Q: The target is a DUF3168 domain-containing protein from Microbacteriaceae: MATGISEMTAQSTARAALVAAAKAALAGEEVDIGSGFRWPIASNDWVYATETDSDIDPTTIGPRRTLTERITLSLSIGSWRPGGDQEAENAAHDRAFELLGSIQNHVRKNDITLGGTVLWCLPGSSTSAGATAEGDSGEGRLTEIAATFVCEHRIATA

The starting design is a 79-residue minibinder: MRIRSARYDRRRRILTVVLESGEELELPLRSDNVRLVVRDLAQAGADEEDIIALFASLGYRVRFVPLRPGLNFVSARRQ

Predicted structure:
């Protein structure tokens, strides 16, 4: 099986493989990990695959008419922690970035091809924001990170 | 879509919701899973306003906290 080559866009399979990588990176932790329509968020810790984007460069047609596809996979990663103070805000922030870091480290070290779905997958951009929200135990603070992973894939044309 | 009717059986701890489509949902509801039940109703297509009103009648203040376009966090508190 040819790593990172298929007959069509790999956006769907790469997203599923990134979810699987996140599950492996966070195995045994209480984190709700998934893709597709899992909104609204009802878990205290989460990793959800959201958008995909693909850019195919028509000027880079290689041998046997392969096309280079650059895929951007988006994740929402977050944590809610109880409390109405700075310590609660710090805890939510630190946990959200710990989740992101675990996934980034796992992909970089153990699963750079996302199970062979892409030629390579590397961490992209990230942006965080905080909010307040009530959970089962009262007032809390949450941090949500919008993070991306950038992948390269080859489309084999017939 | 609108919630057509809802009934909570306190003995069984089951919330039964009938949607405008006729779809009937039986959802176990406890004090420790309120946000998950809210999510299940939203995912089944129930209007957020109807969900908020339903849970208010059950003694919970529910909000959908926007994080980014199309992405909300379920906030819930016992009143």
């Amino acid at each position: 099986m040819a790593t990172g080559i298929s007959e069509m866009t790999a956006q769907s399979t790469a997203r599923a493989a990134l979810v699987a990588a996140a599950k492996a990176a966070l195995a045994g932790e209480e984190v709700d990990i998934g893709s597709g329509f899992r909104w609204p968020i009802a878990s205290n810790d989460w990793v959800y695959a959201t958008e995909t984007d693909s850019d195919i460069d028509p000027t880079t047609i290689g041998p046997r008419r392969t096309l280079t596809e650059r895929i951007t996979l988006s994740l929402s990663i977050g944590s809610w922690r109880p409390g109405g103070d700075q310590e609660a805000e710090n805890a939510a922030h630190d946990r959200a970035f710990e989740l992101l870091g675990s996934i980034q480290n796992h992909v970089r070290k153990n699963d750079i091809t996302l199970g062979g779905t892409v030629l390579w997958c590397l961490p992209g951009s990230s942006t965080s924001a905080g909010a307040t929200a009530e959970g089962d135990s009262g007032e809390g603070r949450l941090t949500e990170i919008a993070a991306t992973f950038v992948c390269e894939h080859r489309i084999a044309t017939a | 879509m609108r919630i057509r009717s809802a009934r909570y059986d306190r003995r069984r701890r089951i919330l039964t919701v009938v949607l405008e489509s006729g779809e009937e949902l039986e959802l176990p509801l406890r004090s420790d899973n309120v946000r998950l039940v809210v999510r299940d109703l939203a995912q089944a297509g129930a209007d957020e306003e109807d969900i908020i009103a339903l849970f208010a009648s059950l003694g919970y203040r529910v909000r959908f906290v926007p994080l980014r376009p199309g992405l909300n966090f379920v906030s819930a508190r016992r009143q």

Where does it sit?

A: It covers the target's loop from F37 to N44 and neighbouring strands bearing W46, W80, E134, L142 and E144. The binder's first helix lies against that loop, and its last strand pairs with the target backbone at I41 and E134. All structures and binding outcomes here are computed, not measured.

Q: Is A42V in the binder likely to hurt the interaction?

A: No, it should actually help, and the swap is kept. Both side chains touch target P40 from the helix, but the larger valine may cover that nonpolar ring better. Binder R77 also trades its salt bridge with target E134 for contact with target G138.

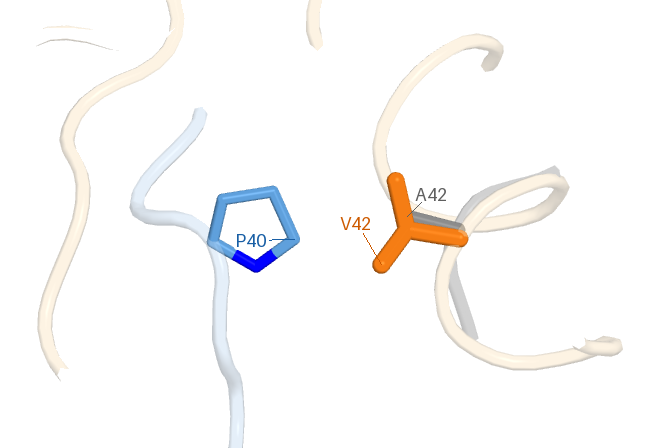
A42V beside target P40, with the old side chain gray, the new one orange and the target blue. Each close-up shows one of several predicted models, with close polar atoms joined by dashes; only those that persist from model to model count as bonds in the text.

Q: Is the R68Y variant a weaker or stronger partner?

A: Weaker, the predictions suggest. In a binder loop, arginine forms a salt bridge with target E144 and a hydrogen bond to the target's T127 backbone. Tyrosine hydrogen-bonds to E144 but loses both of those links, which may explain the drop in this setting.

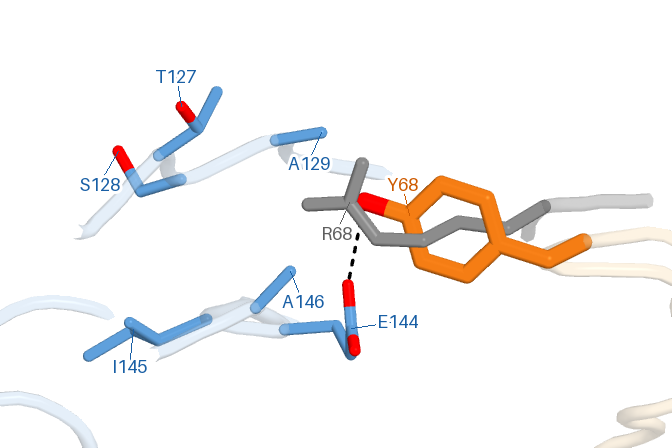
R68Y near target T127, E144 and A146.

Q: How would you tag V74Y: better, worse or tie?

A: Worse, by a large predicted margin. Valine, in the last strand, nestles against target P40 and A42 while its backbone pairs with I41. The variant cannot be placed reliably, perhaps because a bulky, rigid ring disrupts that pairing.

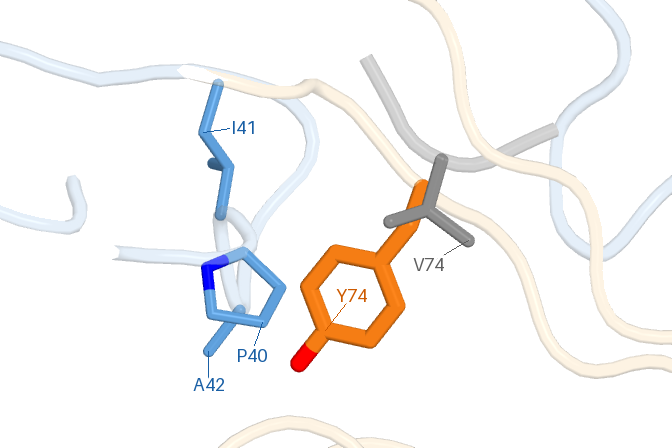
V74Y near target P40, I41 and A42.

Q: Would R35K+F64I harm the interaction?

A: Yes, it is predicted to do severe harm. Binder R35, on the helix, hydrogen-bonds to target N44, and binder F64, in the fourth strand, rests on target P40. No dependable arrangement emerges after the swaps, and neither can be blamed alone.

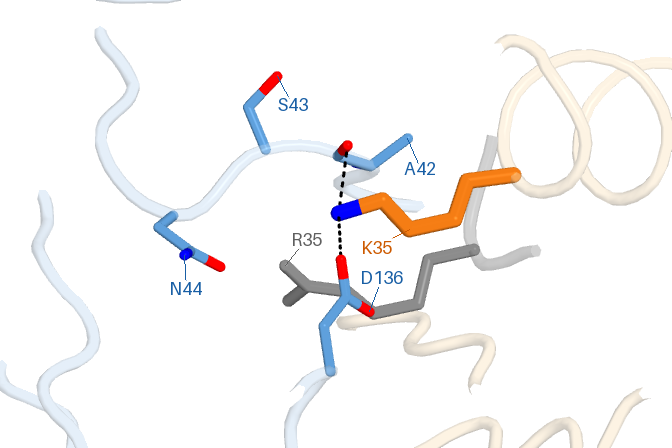
R35K near target A42, N44 and D136.

Q: Does F73W make a weaker or stronger partner?

A: Weaker, as modelled. Phenylalanine reaches from the last strand into a hydrophobic pocket of target I41, W46, W80, A133 and L142. Tryptophan keeps those neighbours and adds a hydrogen bond to the target's E134 backbone, but binder L71 leaves target W39. The larger ring may shift the strand.

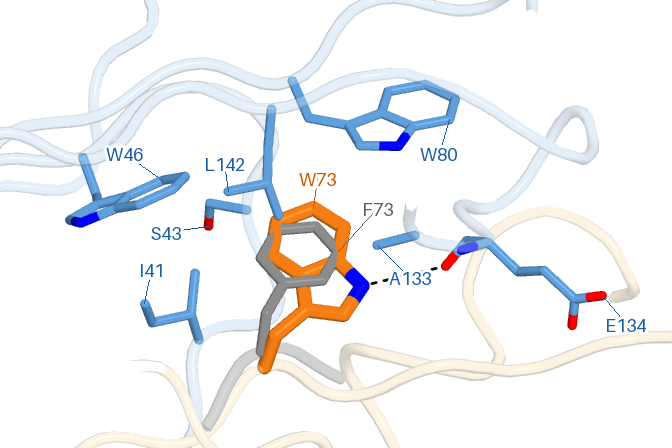
F73W among target I41, W46, W80 and L142.

Q: Better, worse or tie for R68M?

A: Far worse, by prediction. Methionine still lies against target E144 and A146, but loses the E144 salt bridge and the hydrogen bond to target T127. This version of the binder loop seems to rely on arginine's polar tip.

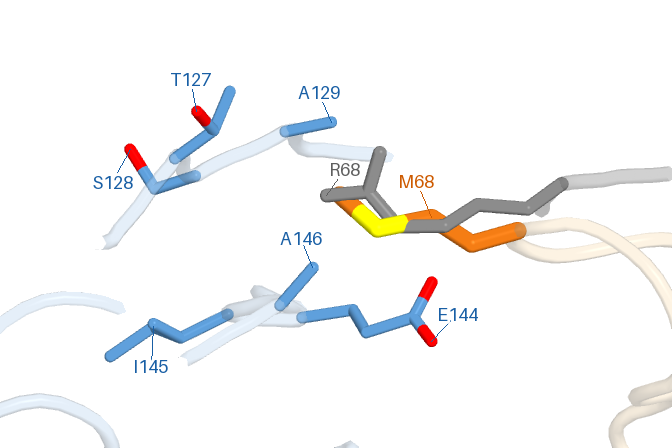
R68M beside target T127, E144 and A146.

Q: Is P69S likely to hurt?

A: No, it is expected to help, and it joins A42V in the best design so far. The loop proline has no consistent target contact, whereas serine hydrogen-bonds to target E144 through both backbone and side chain. Proline has neither an amide hydrogen nor a hydroxyl to offer, which plausibly explains the gain. Binder R68 also exchanges its E144 salt bridge for a backbone hydrogen bond.

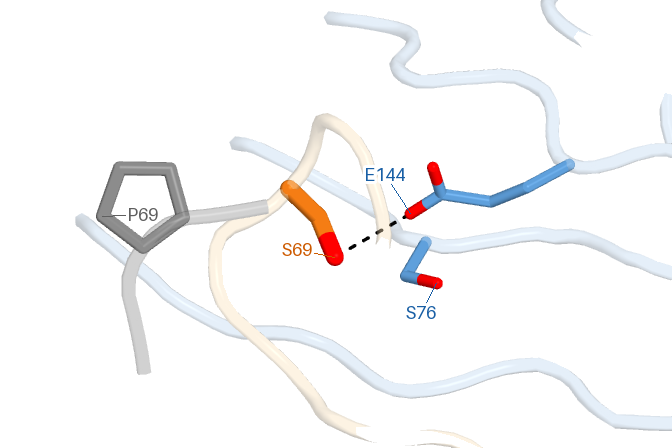
P69S near target S76 and E144, with the old binder laid onto the new pose.

Q: Is the binder with D32E+S69P weaker or stronger?

A: Much weaker, according to the model. Binder loop position 32 only grazes target D136 with either side chain, while proline removes serine's hydrogen bonds to target E144. Given the previous variant, proline is the likelier cause, though D32E may contribute.

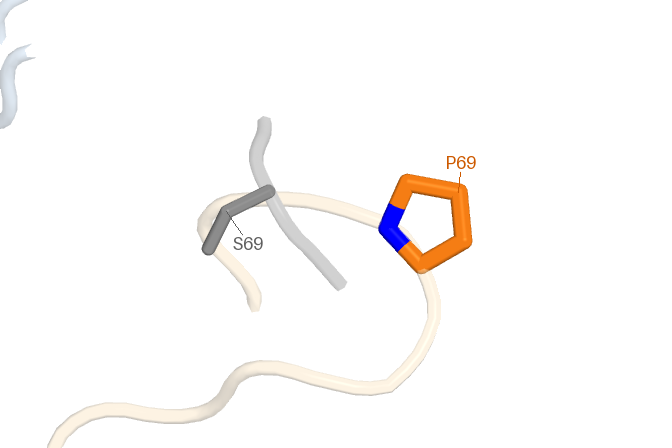
S69P, with the old binder laid onto the new pose and no target residue close enough to draw.

Q: Which tag fits R68Y+N72S: better, worse or tie?

A: Better in the predictions, so both swaps carry forward. Tyrosine keeps the contact with target T127 and the backbone bond to E144, and adds target A146. Serine, in the last strand, preserves backbone pairing with target I41. With binder S69 holding E144, position 68 has no salt bridge left to lose, which may be why tyrosine now fits. Still, neither swap can take sole credit.

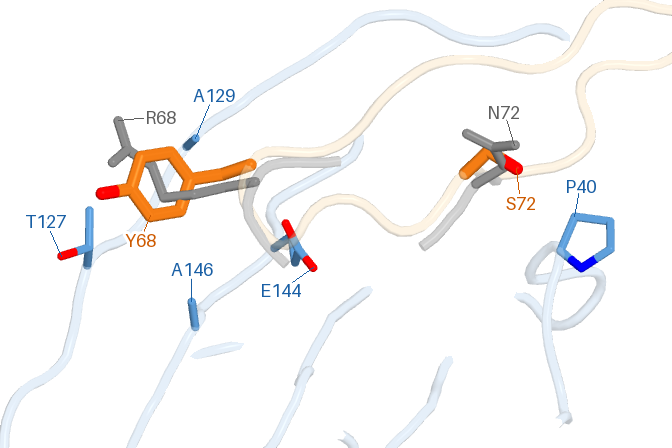
R68Y+N72S with target P40, T127, E144 and A146.

Q: Could F73Y hurt the interaction?

A: No, predicted binding stays about the same, and phenylalanine remains. Tyrosine fills the same pocket and adds a hydrogen bond to the target's S43 backbone, without evident benefit.

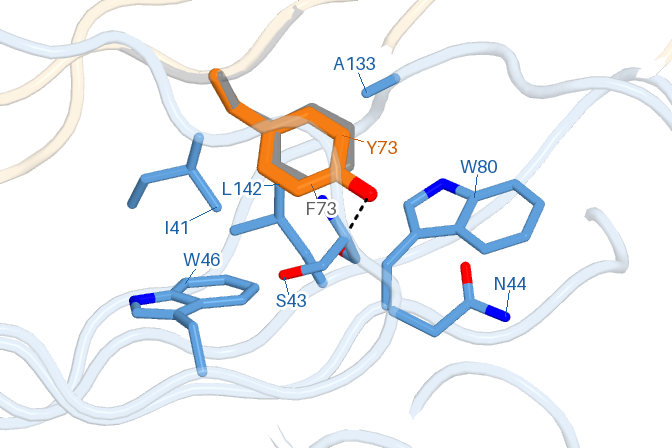
F73Y among target I41, S43, W46 and W80.

Q: Is L67K+S72Y a weaker or stronger partner?

A: Far weaker, as computed. Binder L67, in the fourth strand, leans on target L142 and E144, and binder S72 pairs with target I41. The variant has no trustworthy placement. Either charge at a nonpolar contact or bulk along the paired strand could be responsible.

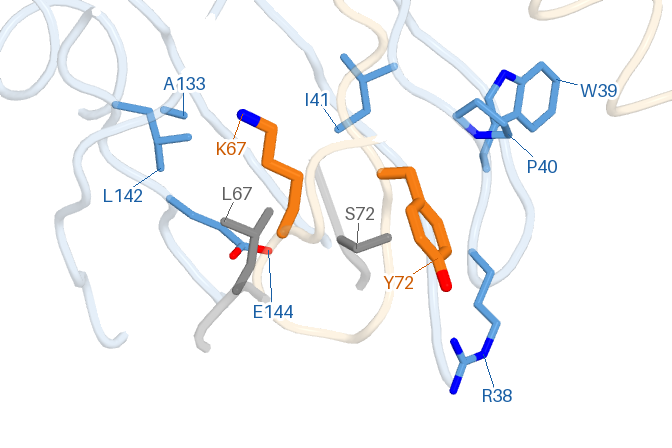
L67K+S72Y near target P40, I41, L142 and E144.

Q: And L67Y alone: better, worse or tie?

A: Worse, with a large predicted loss. The model again finds no convincing fit. Leucine's space against target L142 and E144 may be too tight for an aromatic ring.

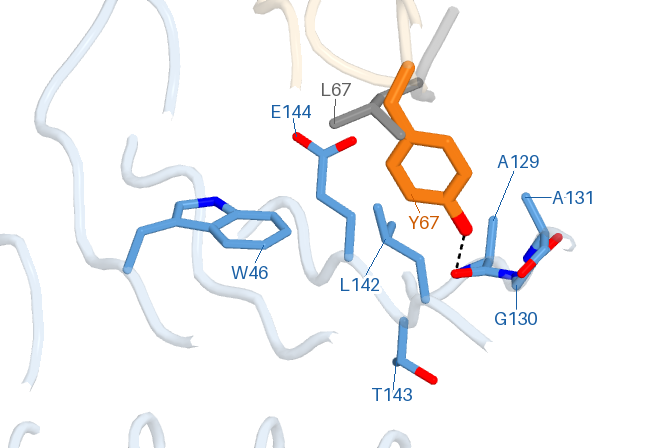
L67Y near target W46, L142 and E144.

Q: Is L71I likely to do harm?

A: Yes, it is expected to weaken binding. Leucine, in the last strand, touches target W39, I41 and T50. Isoleucine retains them and adds target Y48, so the contacts do not explain the loss.

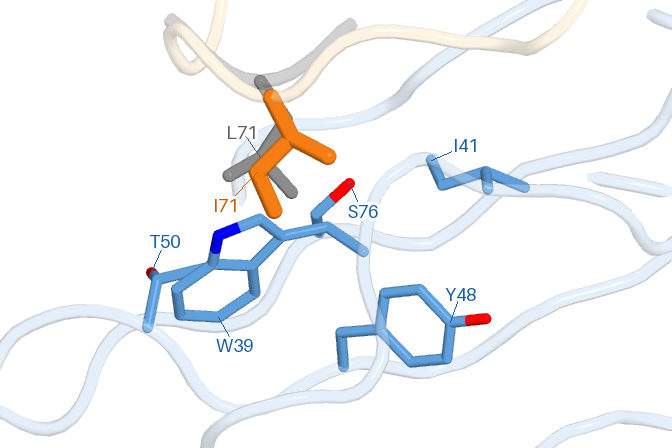
L71I among target W39, I41, Y48 and T50.

Q: Does R35M+L36K come out weaker or stronger?

A: Weaker, the model suggests. Methionine gains contacts with target G135 and D136 but loses the hydrogen bond to target N44. Lysine, next along the helix, only brushes target A42, where leucine sits snugly. Either loss could matter.

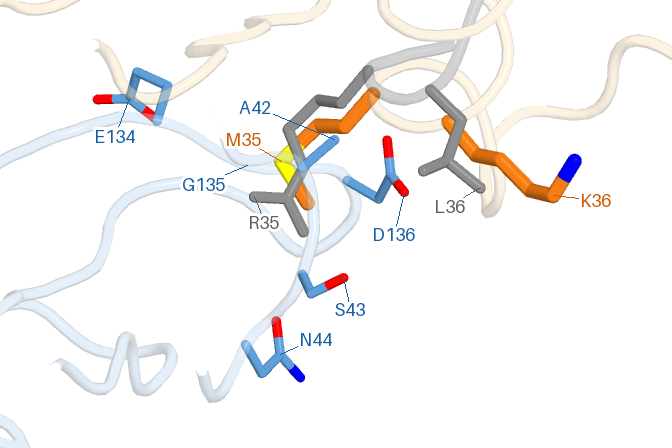
R35M+L36K near target A42, N44, G135 and D136.

Q: Would you tag Q43P better, worse or tie?

A: Far worse, computationally. Glutamine touches target F37 and hydrogen-bonds to its backbone. Proline cannot donate that bond and may distort the binder's helix, although the variant's placement is too uncertain to tell.

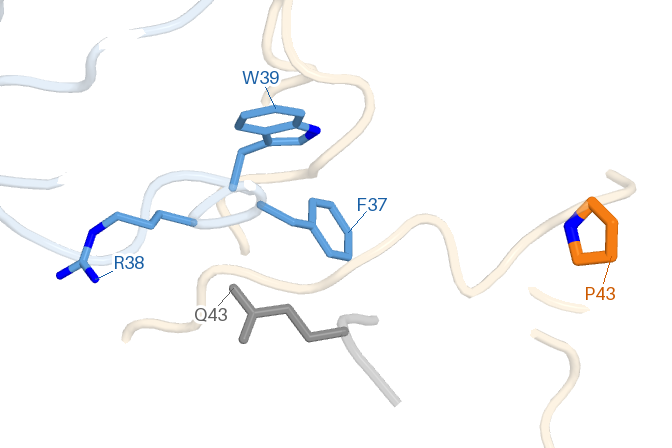
Q43P laid onto the earlier design's pose, near target F37, R38 and W39.

Q: Should R35E+F64Y hurt the interaction?

A: Yes, the predicted damage is large. Glutamate still touches target A42 but loses the bond to target N44, and it may be repelled by target D136. Tyrosine keeps phenylalanine's contact with target P40. That points toward R35E without isolating it.

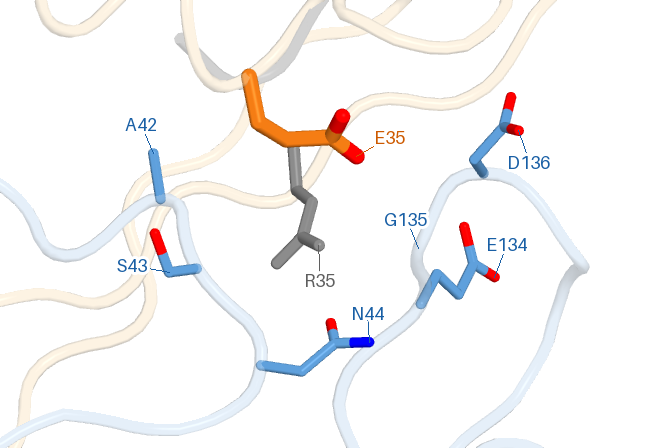
R35E near target A42, N44 and D136.

Q: Is V74M a weaker or stronger partner?

A: Apparently neither, by prediction, so valine stays. Methionine maintains the backbone pairing and extends its packing from target P40 to I41 and A42, while binder Q43 loses target F37. A flexible chain seems to be accommodated where tyrosine is not.

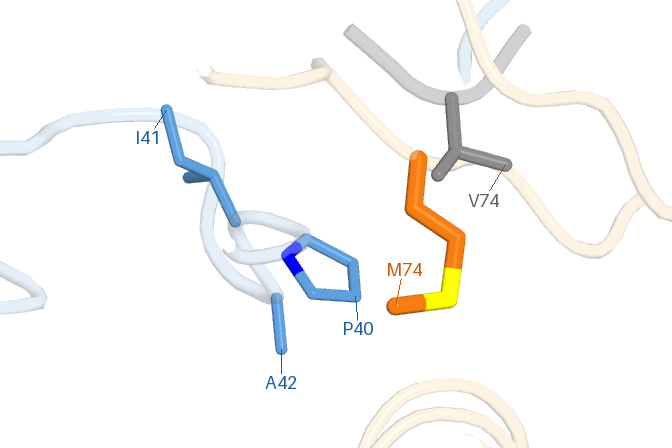
V74M beside target P40, I41 and A42.

Q: Better, worse or tie for the reversal V42A?

A: A predicted tie, and valine is retained. Alanine still touches target P40, though binder R39 loses its salt bridge with target D32. Valine's earlier advantage does not show in this background.

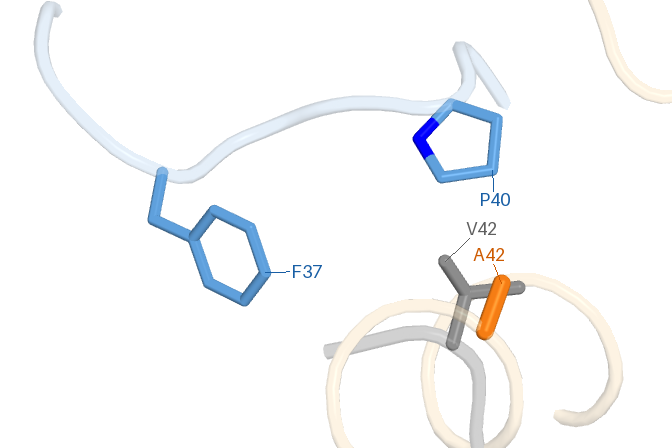
V42A beside target F37 and P40.

Q: Is Q43F likely to hurt?

A: Yes, modelled binding weakens. Phenylalanine lies against target F37 and W39 but cannot hydrogen-bond to the F37 backbone. The added aromatic contact apparently does not make up for glutamine's polar one.

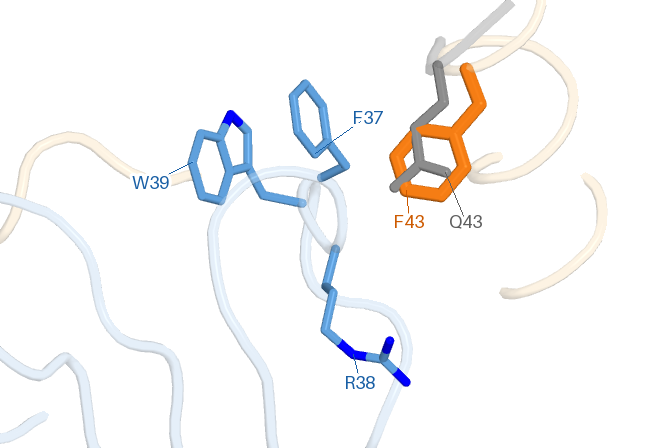
Q43F beside target F37, R38 and W39.

Q: Which design is best overall?

A: The one carrying A42V+R68Y+P69S+N72S, which has a confidently modelled interface and is predicted to bind far better than the start: MRIRSARYDRRRRILTVVLESGEELELPLRSDNVRLVVRDLVQAGADEEDIIALFASLGYRVRFVPLYSGLSFVSARRQ

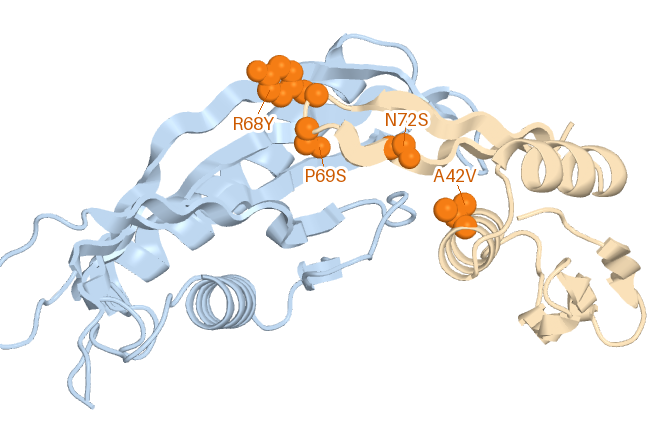
The whole final complex, with the target pale blue, the binder pale orange and side chains that differ from the start as orange spheres.

Q: What does this target want from a binder?

A: The predictions favor a strand that pairs with the target backbone at I41 and E134 and is supported by well-fitted hydrophobic side chains. On the binder, that means leucine at 67 and 71, phenylalanine or tyrosine at 73, and valine or methionine at 74.

In the binder's loop, they favor serine at 69 to hydrogen-bond with target E144. Position 68 depends on context: arginine does best alongside P69, while tyrosine works alongside S69 and S72.

On the binder's helix, they favor keeping R35 and Q43 as donors to target N44 and the F37 backbone, L36 against target A42, and a small nonpolar residue at 42 against target P40. Binder F64 also covers that proline, though the evidence for 35, 36 and 64 comes only from paired swaps.

They disfavor tyrosine at binder positions 67 and 74, tryptophan at 73, isoleucine at 71, phenylalanine at 43, and proline at 43 or 69. Extra contacts alone are a poor guide, since several variants gain them without any improvement in predicted binding.